The target is the toxin HicA from Candidatus Paceibacterota.

Target sequence: MTKRAKRVKKLSTSPENIRFEVLDAILLEHGFICRQPSSGSSHYIYYKKKKQITVPYKRPFIKEVYIKRVRELIEDEKK

Starting nanobody, numbered sequentially along the chain: DVQLQESGGGLVQAGGSLRLSCAASGSISSLNQLGWWRQAPGKEREFVARIIGDSYITLADSVKGRFTISIDSAENTLALQMNRLKPEDTAVYYCFAYNGDEYWGQGTQVTVSS

Predicted starting complex, target first:
């Protein structure tokens, strides 16, 4: 299993333990462009074609609901 | 509006090195997010490297340990140092900037022969 595949697998196996930097790299490697938050916001917006997902920044781990959404979005891209 | 122009592409044997440069029409240090993407024929555009400010760097797993992204303030360029090149690195490489809008260069061809 490649390092990339291991990282993506963590979205399923350890969704409560995903740091922002890990999720960010996964989205970039799947072709998403990142819009950084505006002043006073913690919301990172990732977009690719017609797809968009908002990820609220949180330490140490991103809330699981957003991990699930990213996982679903990446699996949809396998078409 | 920002204009980006890549240079430094070419033909190189596997195991070799190339250094890509990207010039911007304004100050490159004032662009908040800068990066490199690449596209091989018949494939989707692929993330290679990104730098935010001058210190937050993200590299694709396939290039970690081989590629280095940096800002050269003296030359006013974004650079991509590519070492230990492989045939699978063959692609058109695009300079990218984000500052409210997306800005893309025209691309430079990198061809790695076996």
């Amino acid at each position: 299993m490649t390092k990339r595949a291991k990282r993506v697998k963590k979205l399923s196996t350890s969704p409560e333990n995903i740091r922002f930097e890990v999720l960010d790299a996964i989205l970039l490697e799947h072709g998403f462009i990142c819009r950084q938050p505006s002043s006073g916001s913690s919301h990172y917006i990732y977009y690719k074609k017609k797809k968009q997902i908002t990820v609220p920044y949180k330490r140490p781990f991103i809330k699981e609901v957003y991990i699930k959404r990213v996982r679903e979005l990446i699996e949809d891209e396998k078409k | 509006d920002v204009q980006l122009q890549e240079s430094g592409g070419g033909l190189v044997q596997a195991g070799g090195s190339l250094r890509l440069s990207c010039a911007a029409s304004g100050s490159i240090s004032s662009l908040n997010q800068l990066g490199w993407w690449r596209q091989a024929p018949g494939k989707e555009r692929e993330f290679v490297a990104r730098i935010i400010g001058d210190s937050y760097i993200t590299l694709a797993d396939s290039v970690k340990g081989r590629f280095t992204i940096s800002i050269d303030s003296a030359e006013n360029t974004l650079a991509l140092q590519m070492n230990r090149l492989k045939p699978e690195d063959t692609a058109v490489y695009y300079c990218f900037a984000y500052n409210g809008d997306e800005y893309w260069g025209q691309g430079t061809q990198v061809t790695v022969s076996s």

All structures and outcomes here are computed predictions, not measurements, and real binding may differ.

## Trial 1: Y56F and Y98W

The binder's Y56 lies against target E21 and hydrogen-bonds to D24, while its Y98 rests on target R35 and hydrogen-bonds to it. The Y56F/Y98W variant is predicted to bind more tightly than the starting nanobody, and becomes the parent sequence.

Both hydrogen bonds disappear, but F56 reaches target F20 as well as E21, W98 stays on R35, and binder T58 takes up a hydrogen bond to D24. Added nonpolar contact may outweigh the lost hydroxyls.

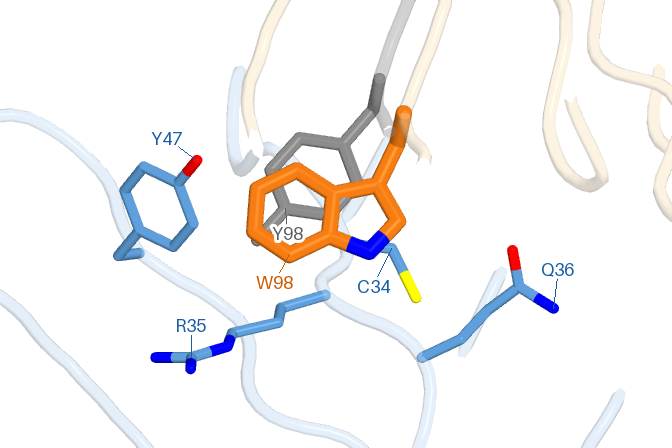
Y98W, with the old side chain gray, the new one orange, and target C34, R35, Q36 and Y47 blue. The close-ups each come from a single predicted structure, whose polar contacts are dashed; the description keeps to bonds found in a majority of the models.

## Trial 2: F56R and F96Y

Binder F56 covers target F20 and E21, and F96, in CDR3, touches target I33. The predicted verdict on F56R/F96Y is an impaired binder.

R56 trades that packing for a hydrogen bond to target Y44, Y96 remains on I33, and binder A60 leaves target E29. The lost aromatic contact may be the cost, though the hydroxyl of Y96 could contribute.

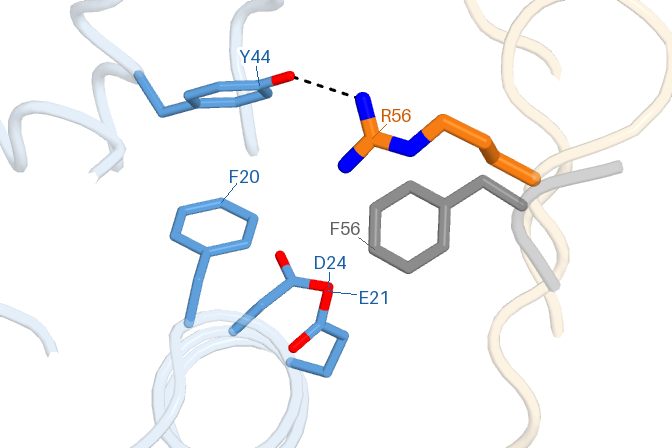
F56R beside target F20, E21, D24 and Y44.

## Trial 3: F56Y and E102L

F56Y restores tyrosine beside target F20 and E21, and E102L replaces a CDR3 glutamate that touches and hydrogen-bonds to target Y47. Predicted binding goes down sharply.

The variant has no reliable placement on the target. Since the starting interface accommodates Y56, suspicion falls on leucine, whose side chain cannot accept a hydrogen bond.

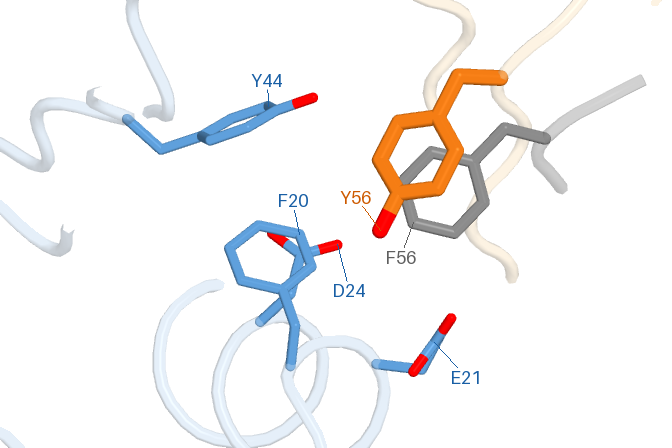
F56Y near target F20, E21, D24 and Y44.

## Trial 4: N32D and D54G

Binder N32, in CDR1, only grazes target Q36, and D54, in CDR2, has no lasting target contact. Introducing N32D and D54G lowers the computed affinity.

D32 still grazes Q36 and G54 finds no partner, so the contacts leave the loss unexplained.

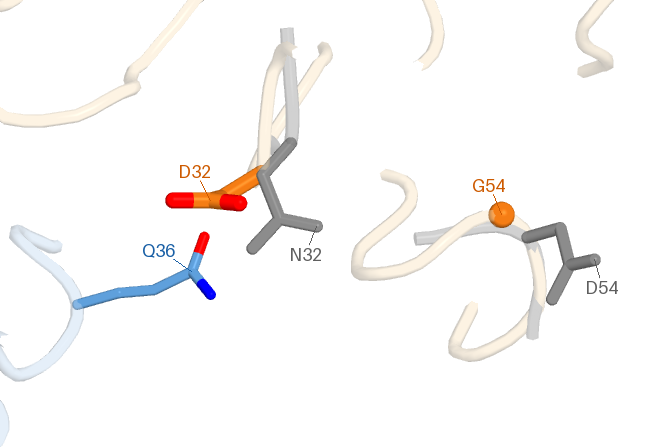
N32D and D54G with target Q36.

## Trial 5: N32D and I52M

N32D returns at the edge of target Q36, now with I52M, which replaces a CDR2 side chain resting on that same glutamine. The pair is expected to raise binding, and both changes enter the parent sequence.

M52 spans target Q36 and Y44, and binder Q33 also settles against Q36. With D32 still peripheral, the longer, flexible methionine is the likelier contributor, although it is not tested alone.

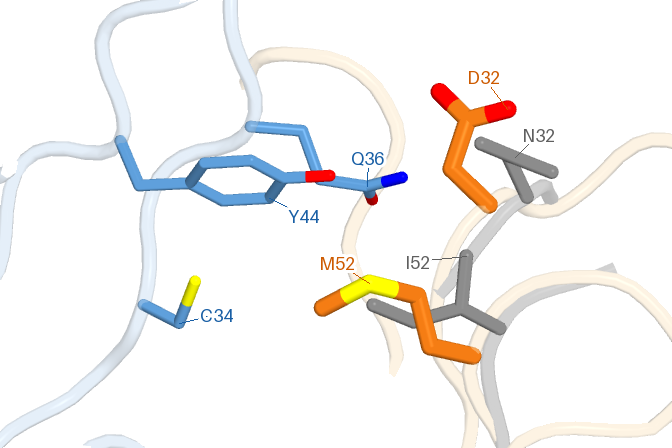
I52M and N32D with target C34, Q36 and Y44.

## Trial 6: Q33I and R50I

Binder Q33, in CDR1, hydrogen-bonds to target Q36 and the backbone of C34, while R50, in CDR2, forms a salt bridge with target D24. The Q33I/R50I complex is predicted to be far weaker than that of the parent sequence.

No dependable binding geometry emerges, plausibly because hydrocarbon side chains can supply none of these polar links.

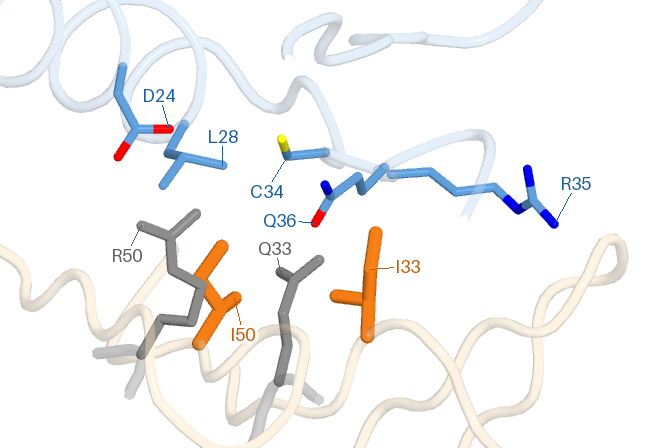
Q33I and R50I facing target D24, L28, C34, R35 and Q36.

## Trial 7: L59S and F96N

Binder L59 brushes target E29, and F96 leans on target I33. For L59S/F96N, the computed verdict is a severely impaired binder.

S59 keeps its marginal contact, but N96 loses I33. Binder Q33 also loses its hydrogen bond to target Q36, and E102 its packing on target Y47, suggesting that the ring helps seat neighbouring contacts.

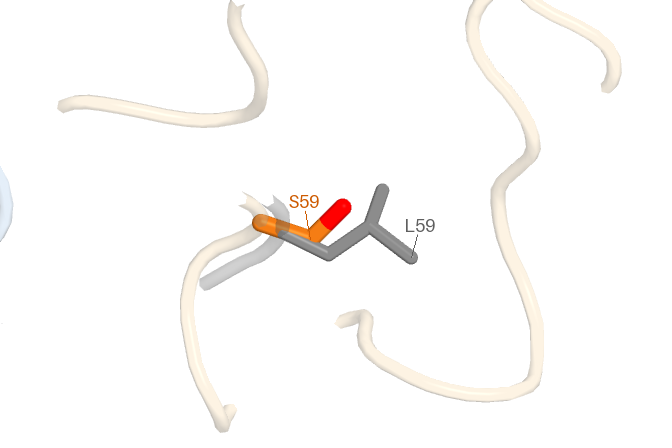
L59S, with no target residue close enough to draw.

## Trial 8: D32E and R50D

D32E lengthens a binder side chain on the fringe of target Q36, and R50D reverses the charge paired with target D24. Modelled binding falls steeply.

The variant cannot be placed with confidence. A likely cause is that two repelling carboxylates now stand where the salt bridge was.

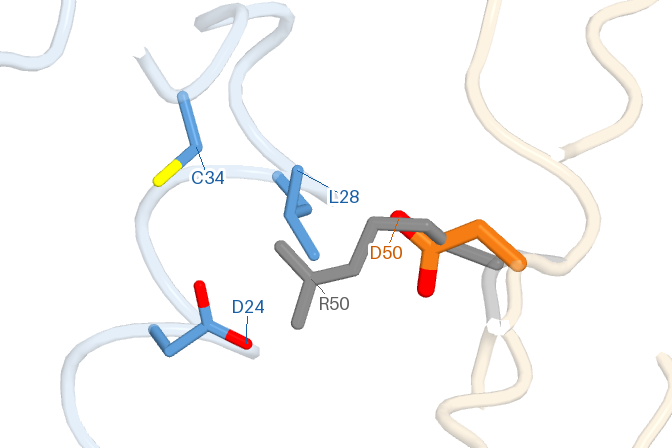
R50D laid onto the parent's pose, near target D24, L28 and C34.

## Trial 9: R50L and F56G

Binder R50 pairs with target D24, while F56 lies across target F20, E21 and D24. Introducing R50L and F56G greatly lowers the predicted affinity.

The arrangement of the complex becomes uncertain. Charge pairing and aromatic surface are removed together, and either loss could be responsible.

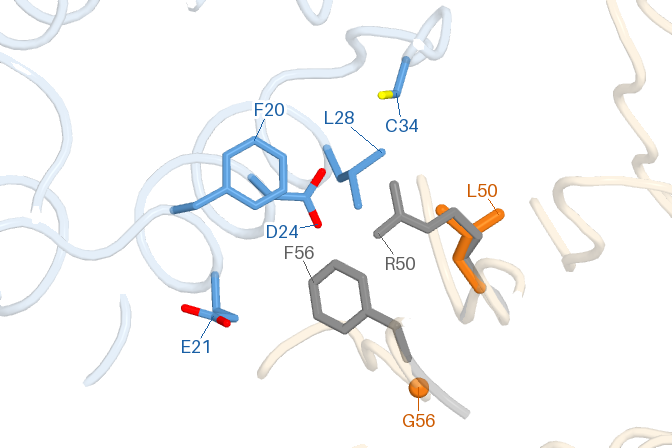
R50L and F56G laid onto the parent's pose, with target F20, E21, D24 and L28.

## Trial 10: D32H and T58F

Binder D32 skims target Q36, while T58, in CDR2, hydrogen-bonds to target D24 and nestles against A25 and L28. D32H with T58F is expected to lower binding greatly.

No convincing complex is found. Phenylalanine lacks threonine's hydroxyl and may be too bulky to sit so near the target helix.

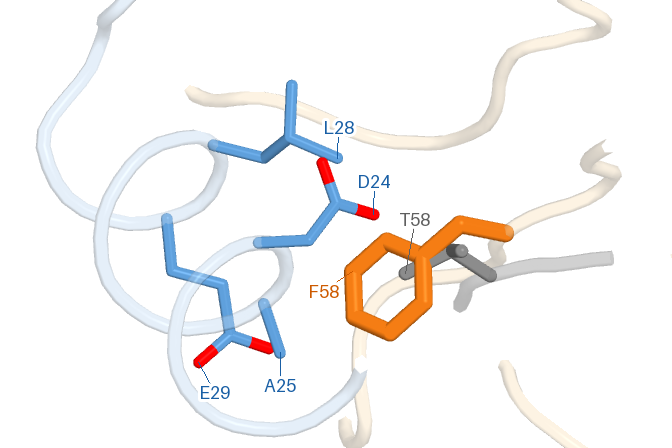
T58F beside target D24, A25, L28 and E29.

## Trial 11: Q33M and R50V

These changes replace the binder's hydrogen-bonding partner for target C34 and Q36 and its counter-charge for target D24. The Q33M/R50V variant is predicted to bind much less tightly than the parent sequence.

Its position on the target is unresolved. As in trial 6, nonpolar side chains seem unable to stand in for this polar pair.

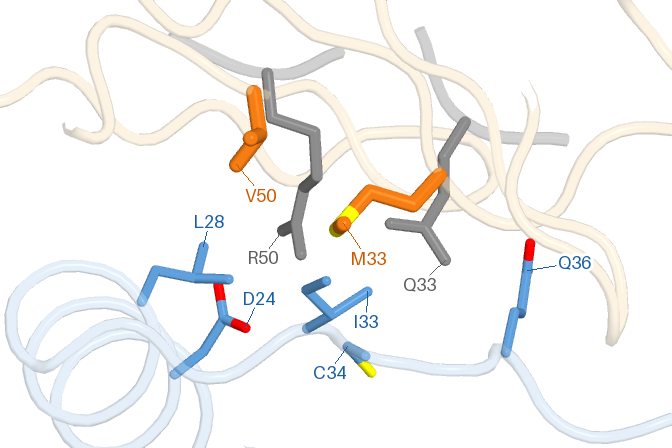
Q33M and R50V with target D24, L28, I33, C34 and Q36.

## Trial 12: M52N and E102V

Binder M52 contacts target Q36 and Y44, and E102 hydrogen-bonds to target Y47. The modelled verdict on M52N/E102V is a much poorer binder.

There is no trustworthy structure to inspect, but asparagine probably lacks methionine's reach, and valine cannot keep the bond to Y47.

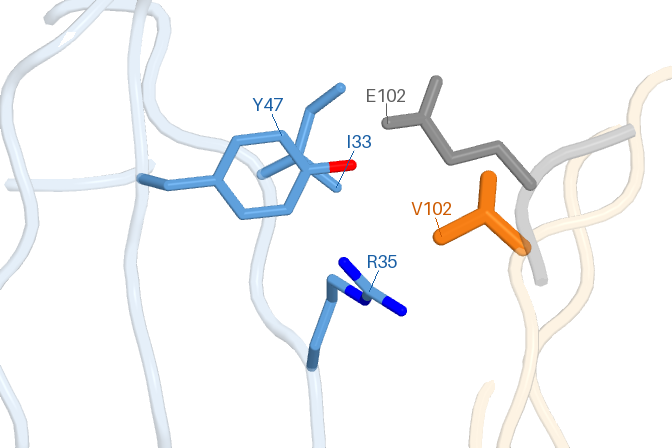
E102V near target I33, R35 and Y47.

## Trial 13: G53N and W98F

Binder G53, in CDR2, makes no persistent target contact, while W98, in CDR3, rests on target R35. With G53N and W98F, predicted binding goes up, and both join the parent sequence.

N53 hydrogen-bonds to target Q36, F98 touches target I33, R35 and Y47, and the backbone of binder G100 gains a hydrogen bond to R35. The smaller ring may fit these strand residues better, though its effect cannot be separated from that of N53.

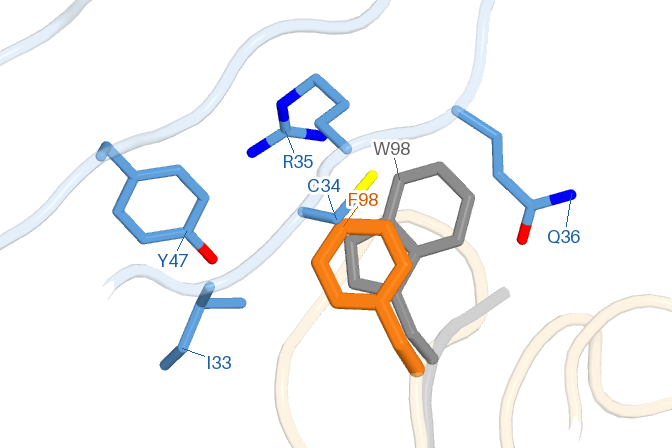
W98F among target I33, C34, R35, Q36 and Y47.

## Trial 14: Q33D and E102G

Binder Q33 hydrogen-bonds to target C34 and Q36, while E102 touches target I33 and hydrogen-bonds to Y47. Introducing Q33D and E102G sharply reduces the computed affinity.

No clear binding mode remains. Aspartate cannot donate hydrogen bonds as glutamine does, and glycine has no side chain, so both sites probably suffer.

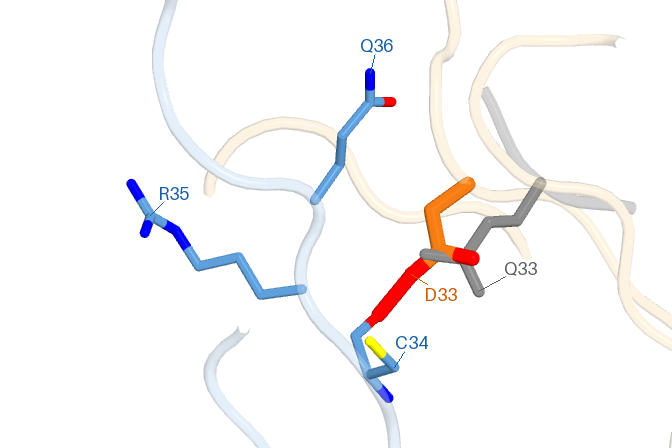
Q33D beside target C34, R35 and Q36.

## Trial 15: R50I and M52I

R50I replaces the binder's partner for target D24, and M52I restores isoleucine where methionine now touches target C34, Q36 and Y44. Together they are expected to weaken binding severely.

The variant finds no reliable orientation. Because the starting interface tolerates I52, the missing salt bridge is the stronger suspect.

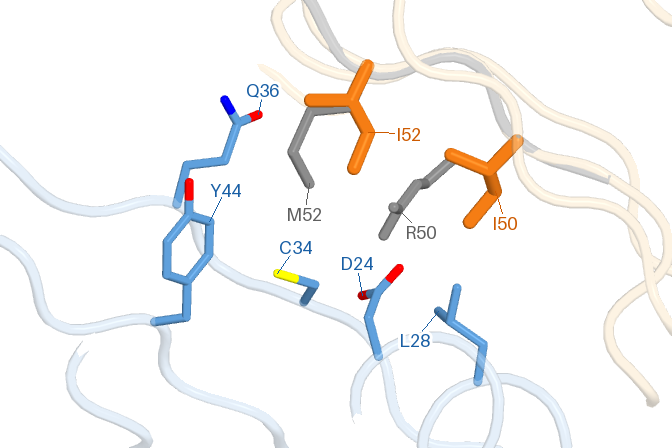
M52I and R50I laid onto the parent's pose, with target D24, L28, C34, Q36 and Y44.

## Trial 16: D32P and Q33M

Binder D32 hardly reaches target Q36, whereas Q33 hydrogen-bonds to it and to the target's C34 backbone. The D32P/Q33M complex is predicted to be far weaker than that of the parent sequence.

P32 meets Q36 and M33 lies along target C34, R35 and Q36, but glutamine's hydrogen bonds are gone. Binder M52 also loses target Q36, F98 loses target I33, and G100 loses its bond to R35. Packing apparently cannot replace the polar links, and proline may also distort the loop.

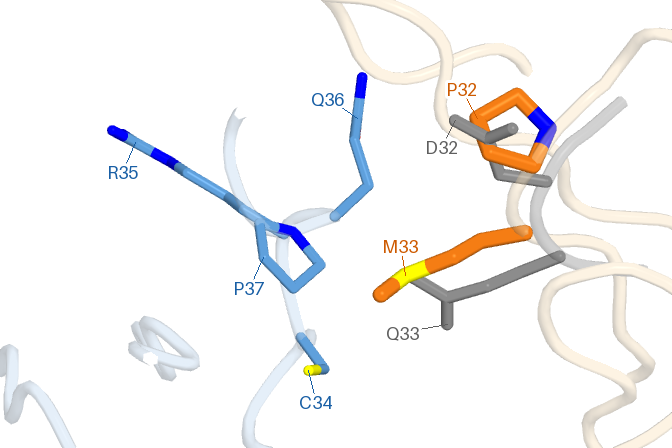
Q33M and D32P with target C34, R35, Q36 and P37.

## Trial 17: R50W and F56Y

Binder R50 bridges to target D24, and F56 sits on target F20 and E21. The predicted verdict on R50W/F56Y is a greatly impaired binder.

Its placement is uncertain, as with every variant lacking R50, which suggests that aromatic bulk is no substitute for the positive charge.

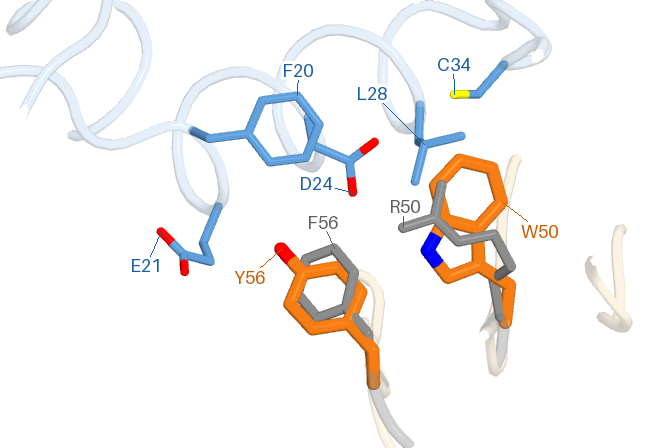
R50W and F56Y laid onto the parent's pose, with target F20, E21, D24 and L28.

## What the target wants

The best design comes from trial 13. It carries N32D, I52M, G53N, Y56F and Y98F relative to the start, and is predicted to bind far better, with a confidently modelled interface.

Final sequence: DVQLQESGGGLVQAGGSLRLSCAASGSISSLDQLGWWRQAPGKEREFVARIMNDSFITLADSVKGRFTISIDSAENTLALQMNRLKPEDTAVYYCFAFNGDEYWGQGTQVTVSS

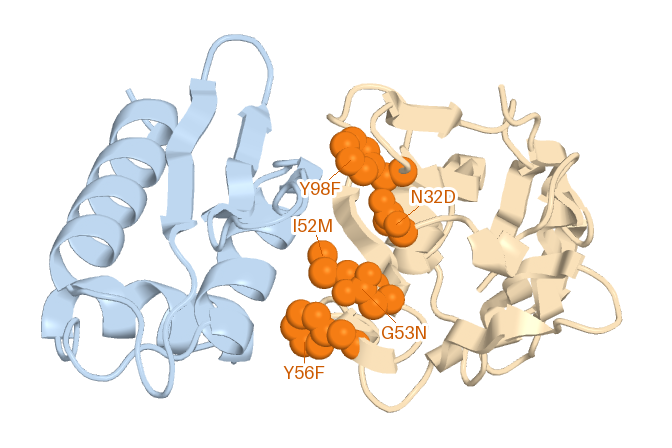
The final complex, with the target pale blue, the binder pale orange, and side chains that differ from the start as orange spheres.

Along the target helix bearing F20 and D24, the predictions favor arginine at binder position 50, a small hydroxyl-bearing threonine at 58, and phenylalanine at 56. Around target C34, Q36 and Y44, they favor hydrogen-bonding amides at binder positions 33 and 53 and a flexible methionine at 52. Over target I33, R35 and Y47, they favor phenyl rings at 96 and 98 and a hydrogen-bonding glutamate at 102. The binder's framework adds packing through W37 and F47, and salt bridges from E44 and D61 to target K49 and R7, though no trial tests these.

The predictions disfavor variants that give up the polar links of binder Q33, R50, T58 or E102, even for more hydrophobic surface, and those that remove the rings at 56 or 96. Because every change comes paired with another, these preferences remain inferences, best supported at positions 33, 50 and 102, where several different replacements accompany large predicted losses.